Interviewer: The target is a Pseudomonas DNA-binding protein with an HTH domain.

Its sequence is: MRALQPKPTPSLPPVVQPSGDGAPHIRLTRKELEVMRWAMLGKSSWEIARILDCTESAVNYHFANIRVKFNVSSRWVALRQAAQMGLVKP

The starting minibinder is: SSELSEEKLNQIVESAFDAFISALKKFGITDLEEIYRDFEKIRKEWEKIVEKDGISLIEANDKFNELMYDYLKKKYGEELADKVYKNIFE

Backbone model:
């Protein structure tokens, strides 16, 4: 939830990734990290939705944003790049 | 380079809308005809906002999600809108 304003919600902490190791600056939400971790363990979007108590459409939505952030067309390529960059651990 | 691509933007927005619809169904909202009609109005308002300048795909999507949340809050009340939002994003 911490991504949007101007909702009358608690202050939104910024998601800040350190830059300076030569990699592109990519900011992942907590939910994006969660779906990526489960996918790295071989879970399908349907399985991830059950694990996280959300919907498969929500999981697919998060992977759509992940693909945009990594500028790739495949969630698998995005997962591999994120792991190589140290943004997620298997 | 600009983060806006009409094709990618349409994909993200459709995926976001599907996520909201699926969460509404999860929480018992099944009469969706009015929401589909209202989506055209929401999309039109969103297009005016993102047409302005230099907005990234991620920022444009965040604005769409904000408009959807505000719409659901007005239509169904804050409690349901919060449940839907949390189910997708938190």

Designer: All structures and effects here come from computation, not from experiment.

Interviewer: What happens when the binder takes p.Asp18Gly, p.Glu66Phe and p.Phe89Tyr?

Designer: Predicted affinity decreases sharply. In the parent sequence, Phe89 rests against target Tyr61, while Asp18 and Glu66 only graze target Ser57 and Leu4, respectively. The candidate cannot be placed reliably on the target, so there are no new contacts to compare, and no single mutation can be blamed.

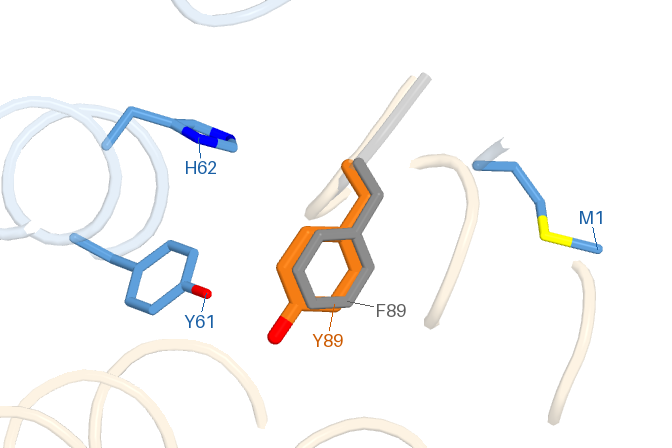
The p.Phe89Tyr site, with the old side chain in gray, the new one in orange, and target Met1, Tyr61 and His62 in blue. Here and below, any dashes link polar atoms that lie close in one sampled model; the discussion ignores those that don't recur across predictions.

Interviewer: What about p.Phe89Gln alone?

Designer: It is predicted to impair binding severely, leaving no dependable model of the complex. Glutamine puts a flexible, polar amide where an aromatic ring meets target Tyr61, which suggests that this nonpolar packing helps anchor the binder's fourth helix.

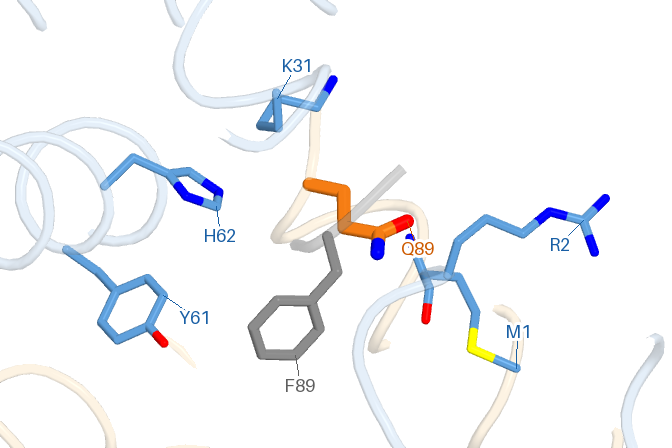
The p.Phe89Gln site with target Lys31, Tyr61 and His62.

Interviewer: And p.Lys26Arg, p.Asp62Val and p.Phe89Trp together?

Designer: Predicted affinity decreases greatly. Binder Arg26 keeps the salt bridge to target Asp53, adds a hydrogen bond to its backbone, and lies along target Asp53, Cys54 and Thr55. Binder Trp89 reaches target His62 as well as Tyr61, and binder position 62 has no lasting contact either way. These richer contacts do not explain the loss.

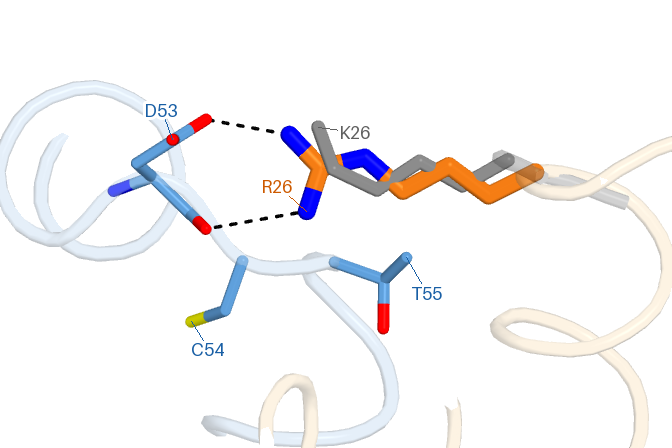
The p.Lys26Arg mutation beside target Asp53, Cys54 and Thr55.

Interviewer: How does a candidate with p.Leu57Phe, p.Glu66Asn and p.Glu90Lys fare?

Designer: It is predicted to impair binding heavily. In the parent sequence, Leu57 leans on target Val68, Glu66 skims target Leu4, and the backbone of Glu90 hydrogen-bonds to target Lys31. Reversing a charge near that lysine could cause repulsion, but the mutations come together and the new arrangement is uncertain.

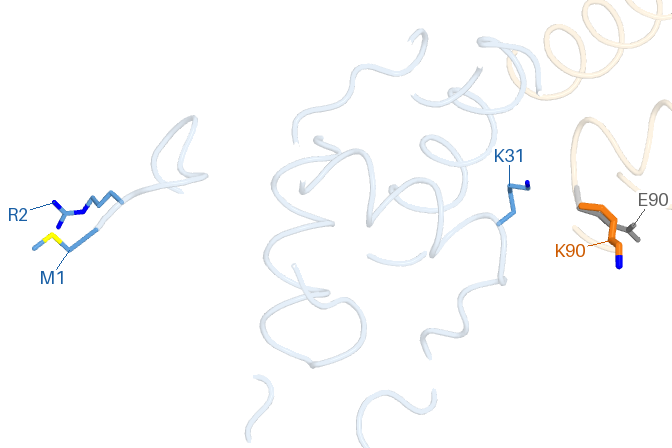
The p.Glu90Lys site with target Met1, Arg2 and Lys31.

Interviewer: What do p.Lys8Gln, p.Ser15Ala and p.Asn65Lys do?

Designer: Predicted affinity decreases. Binder position 8 trades a hydrogen bond with target Asn71 for packing against target Val68. Binder Ala15 still touches target Tyr61, but binder Lys65 loses the hydrogen bond that asparagine makes to that tyrosine. The binder also moves, taking its Ile58 off target Val68 and Lys69. Any of these losses might contribute.

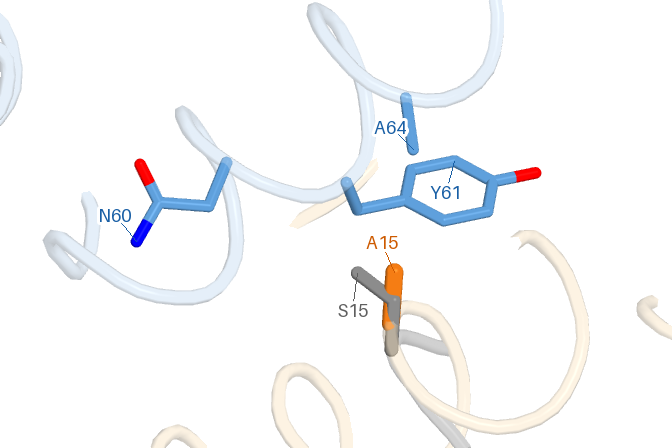
The p.Ser15Ala site with target Asn60, Tyr61 and Ala64.

Interviewer: What follows from p.Asn61Ala, in the third helix?

Designer: This mutation is predicted to impair binding. Binder Asn61 hydrogen-bonds to target Tyr61 and Asn65 and also lies against the tyrosine. Alanine hardly reaches either, and the binder shifts. The amide's ability to donate and accept hydrogen bonds probably matters here.

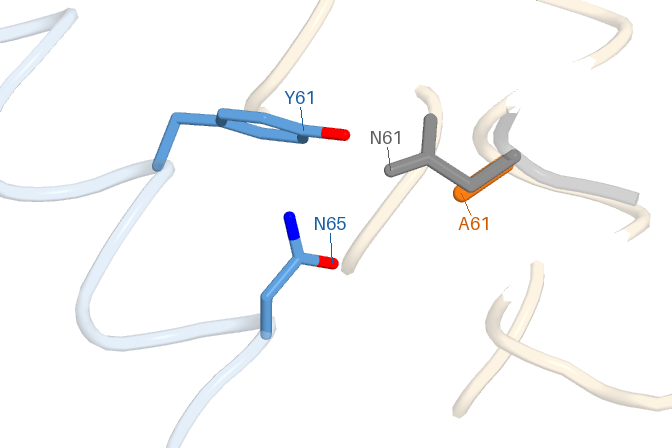
The p.Asn61Ala mutation opposite target Tyr61 and Asn65.

Interviewer: How about p.Ser15Gly, p.Asp62Asn and p.Lys73His?

Designer: There is a large decrease in predicted affinity, and no trustworthy placement. Of these binder residues, only Ser15 has a steady partner in the parent sequence, target Tyr61. Glycine would remove that side-chain contact and may loosen the first helix, though its effect is not isolated.

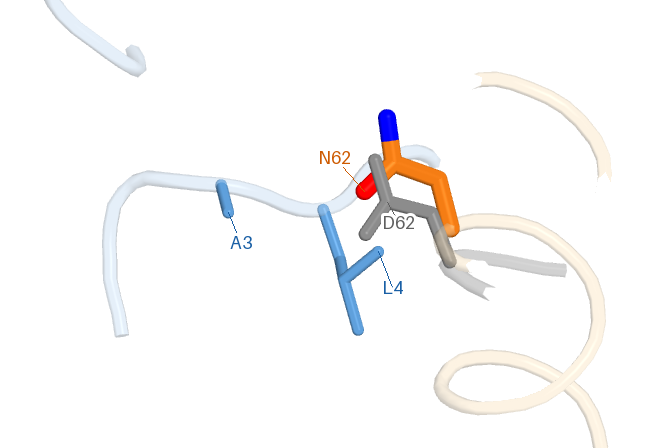
The p.Asp62Asn site with target Ala3 and Leu4.

Interviewer: And p.Ala19Gly, p.Ser22Thr and p.Phe89Trp?

Designer: Together they are predicted to impair binding severely, with the complex left unresolved. Each alters a contact: binder Ala19 sits against target Ala58, binder Ser22 touches target Thr55 and hydrogen-bonds to target Ser57, and binder Phe89 meets target Tyr61. Glycine and threonine are both poor helix formers, and tryptophan needs more room, so several causes are plausible.

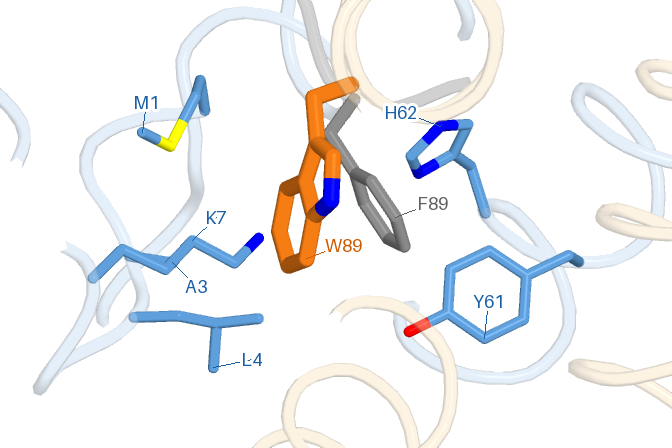
The p.Phe89Trp site with target Leu4, Lys7, Tyr61 and His62.

Interviewer: What comes of p.Glu66Asp, p.Tyr69Met and p.Phe89Asn?

Designer: Predicted affinity decreases steeply, and no convincing complex emerges. The binder gives up the Tyr69 ring that rests on target Lys7 and the Phe89 ring on target Tyr61, whereas its Glu66 has little contact to lose. Asparagine at 89 may suffer from the same polarity as glutamine.

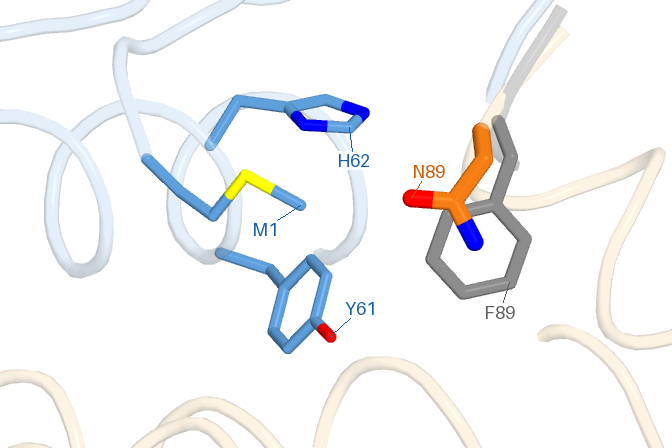
The p.Phe89Asn mutation with target Met1, Tyr61 and His62.

Interviewer: What does p.Ser15Ala do by itself?

Designer: It is predicted to improve binding, and this candidate becomes the parent sequence. Both serine and alanine lie against target Tyr61, though the binder settles differently. Alanine favors helices and offers the ring a small nonpolar surface, which may account for the gain. Its earlier companions, p.Lys8Gln and p.Asn65Lys, apparently mask that benefit.

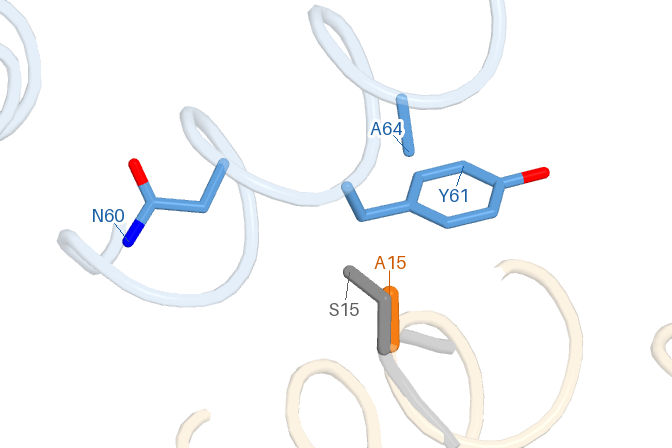
The p.Ser15Ala mutation facing target Asn60, Tyr61 and Ala64.

Interviewer: With Ala15 in the binder, what about p.Asn61Met?

Designer: Predicted affinity decreases drastically, and the binder has no reliable position. Methionine is longer than asparagine and cannot reproduce its hydrogen bonds to target Tyr61 and Asn65. Taken with the alanine result, this points to a need for a polar group, since neither small nor large nonpolar replacements serve.

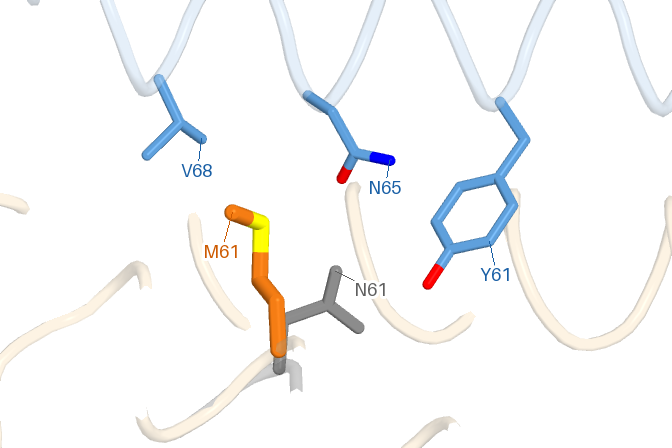
The p.Asn61Met site with target Tyr61, Asn65 and Val68.

Interviewer: How do p.Lys8Gln, p.Ile58Tyr and p.Asn87Asp compare with the parent sequence?

Designer: The combination is predicted to impair binding. Binder Gln8 touches target Val68 and hydrogen-bonds to target Asn71, which lysine only brushes in this parent sequence. Binder Tyr58 keeps target Lys69 but leaves target Asn65 and Val68 for Arg27, bonding to its backbone. Binder Asp87 exchanges hydrogen bonding to the target Asp53 backbone for bonding to target Thr55. As the binder shifts, its Ala19 stops packing against target Ala58, and its Asn61 against target Tyr61. This mix reveals no clear cause.

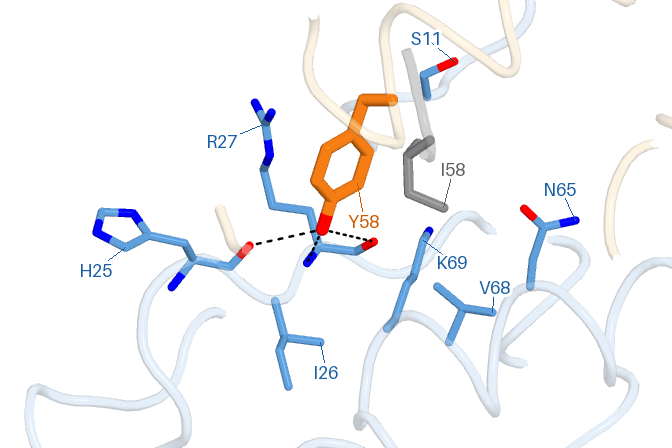
The p.Ile58Tyr site with target Arg27, Asn65, Val68 and Lys69.

Interviewer: And p.Ile12Val, in the first helix?

Designer: Predicted affinity is essentially unchanged. Isoleucine contacts target Val68, while the shorter valine meets target Ala64 as the binder adjusts. One nonpolar contact seems to substitute for another. The parent sequence keeps Ile12.

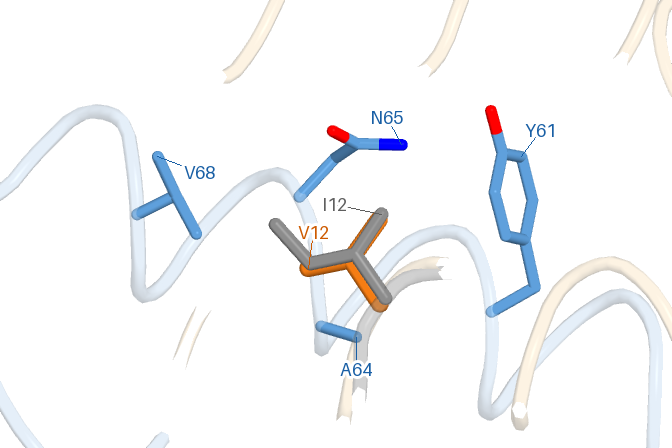
The p.Ile12Val mutation near target Tyr61, Ala64, Asn65 and Val68.

Interviewer: What is the effect of p.Glu90Arg, at the binder's C-terminus?

Designer: It is predicted to impair binding. The backbone hydrogen bond to target Lys31 disappears, the binder moves, and arginine makes only glancing contact with target Leu12 and Lys31. A positive side chain may be unwelcome near that lysine, which also fits the candidate carrying p.Glu90Lys.

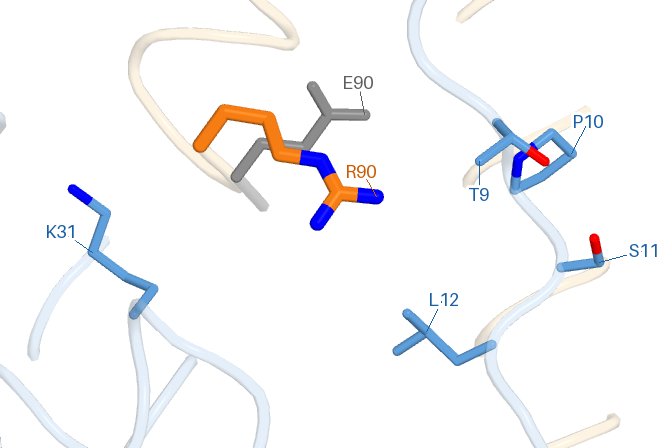
The p.Glu90Arg site with target Pro10, Ser11, Leu12 and Lys31.

Interviewer: What about p.Phe89Pro?

Designer: A large decrease in predicted affinity results, without a credible bound structure. Proline cannot offer target Tyr61 an aromatic ring. It may also distort the end of the fourth helix, where the backbone of binder Ile88 hydrogen-bonds to target His62.

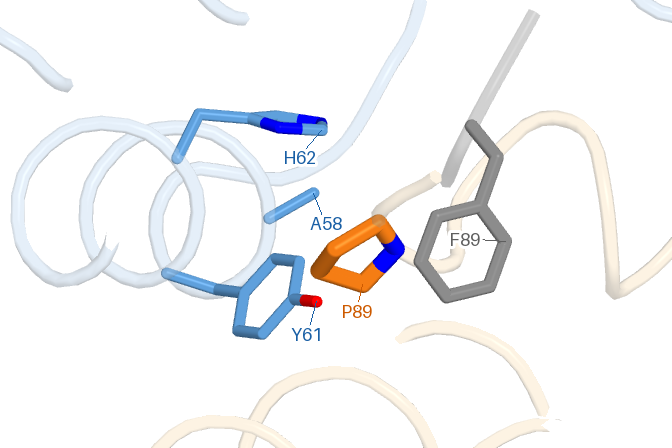
The p.Phe89Pro site with target Ala58, Tyr61 and His62.

Interviewer: How does the candidate with p.Ser22Ala, p.Leu57Phe and p.Ile58Tyr fare?

Designer: Predicted affinity increases, and all three mutations join Ala15 in the parent sequence. Binder Phe57 spreads across target Asn65, Val68 and Lys69, where leucine meets only Val68. Binder Tyr58 lies against target Arg27 and Lys69 and hydrogen-bonds to the Arg27 backbone. Binder Ala22 stays on target Thr55 but gives up the hydrogen bond to target Ser57. With the accompanying shift, binder Ile12 gains target Asn65, and binder Asn61 loses its packing against target Tyr61 while keeping its hydrogen bonds.

The rings may complement each other, with binder Phe57 covering the surface that position 58 vacates. Each also appears without the other in a poorer candidate, so no single mutation can take the credit.

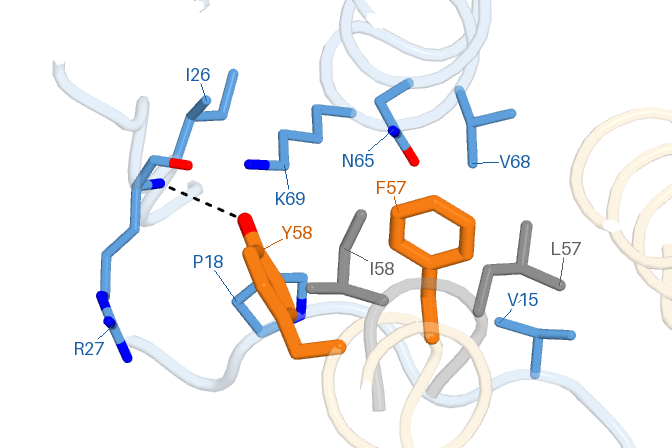
The p.Ile58Tyr and p.Leu57Phe sites with target Arg27, Asn65, Val68 and Lys69.

Interviewer: What happens on adding p.Gln11Met, p.Glu14Ala and p.Ile88Met?

Designer: They are predicted to impair binding greatly. Binder positions 11 and 14 have little or no target contact before or after. Binder Met88 keeps the backbone bond to target His62 and adds packing against target Tyr61. However, the binder shifts: its Lys26 loses the salt bridge to target Asp53, its Phe57 leaves target Asn65, and its Asn87 switches hydrogen bonding from target Asp53 to Thr55. The losses around target Asp53 may outweigh the added packing.

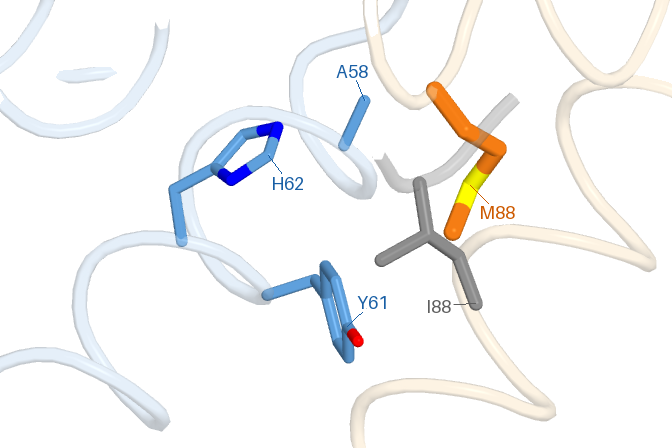
The p.Ile88Met mutation beside target Ala58, Tyr61 and His62.

Interviewer: And p.Asn87Asp on its own?

Designer: Predicted affinity stays about level, so the parent sequence retains Asn87. Aspartate still touches target Cys54 but loses the hydrogen bond to the target Asp53 backbone. Binder Lys26 picks up a bond to that backbone and binder Ile88 gains target Ala58, which may compensate.

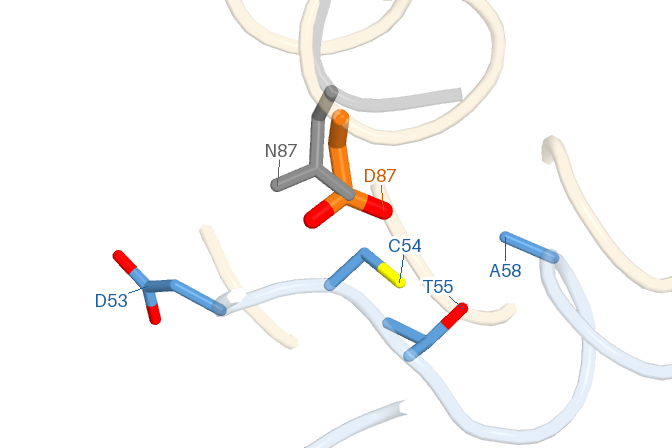
The p.Asn87Asp site with target Asp53, Cys54, Thr55 and Ala58.

Interviewer: What do p.Ala22Val, p.Glu47Asp and p.Lys52Asn do?

Designer: Predicted affinity decreases sharply, and the binder's placement becomes uncertain. Binder Ala22 sits against target Thr55, while binder Glu47 and Lys52 have no steady target partner. Valine branches close to the backbone, like the threonine seen earlier at 22, and may crowd the site or strain the helix. Neither is isolated, and the other mutations could affect the fold.

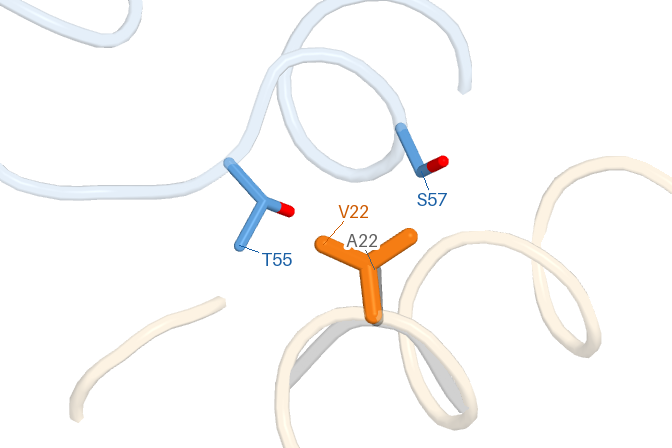
The p.Ala22Val site with target Thr55 and Ser57.

Interviewer: Which candidate comes out best overall?

Designer: The one carrying p.Ser15Ala, p.Ser22Ala, p.Leu57Phe and p.Ile58Tyr. Its predicted affinity is far higher than that of the starting design, and its interface is modelled with confidence.

Its sequence is: SSELSEEKLNQIVEAAFDAFIAALKKFGITDLEEIYRDFEKIRKEWEKIVEKDGISFYEANDKFNELMYDYLKKKYGEELADKVYKNIFE

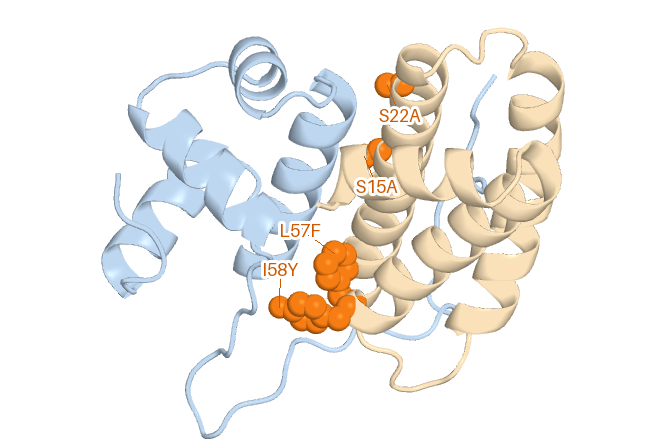
The whole final complex, with the target in pale blue, the binder in pale orange, and side chains that differ from the start as orange spheres.

Interviewer: So what does this target want from a binder?

Designer: The predictions favor an interface built around target Tyr61. The binder surrounds it with small alanines at 15 and 16, phenylalanine at 89, and hydrogen-bonding asparagines at 61 and 65. Single mutations give the most direct support for binder Ala15, Asn61 and Phe89.

On one side, they favor nonpolar cover for target Val68 and its neighbors, using isoleucine or valine at binder position 12 and, apparently as a pair, binder Phe57 and Tyr58, with the tyrosine reaching the target Arg27 backbone. On the other, they favor small binder residues at 19 and 22, a salt bridge from binder Lys26 to target Asp53, and asparagine or aspartate at 87 against target Cys54. The backbones of binder Ile88 and Glu90 hold the tail to target His62 and Lys31.

They argue against replacing binder Phe89, making position 61 nonpolar, or putting a positive charge at 90. More tentatively, they discourage glycine in the first helix and threonine or valine at 22. Extra contacts alone do not ensure higher predicted affinity, so each mutation is best judged by what happens across the whole interface.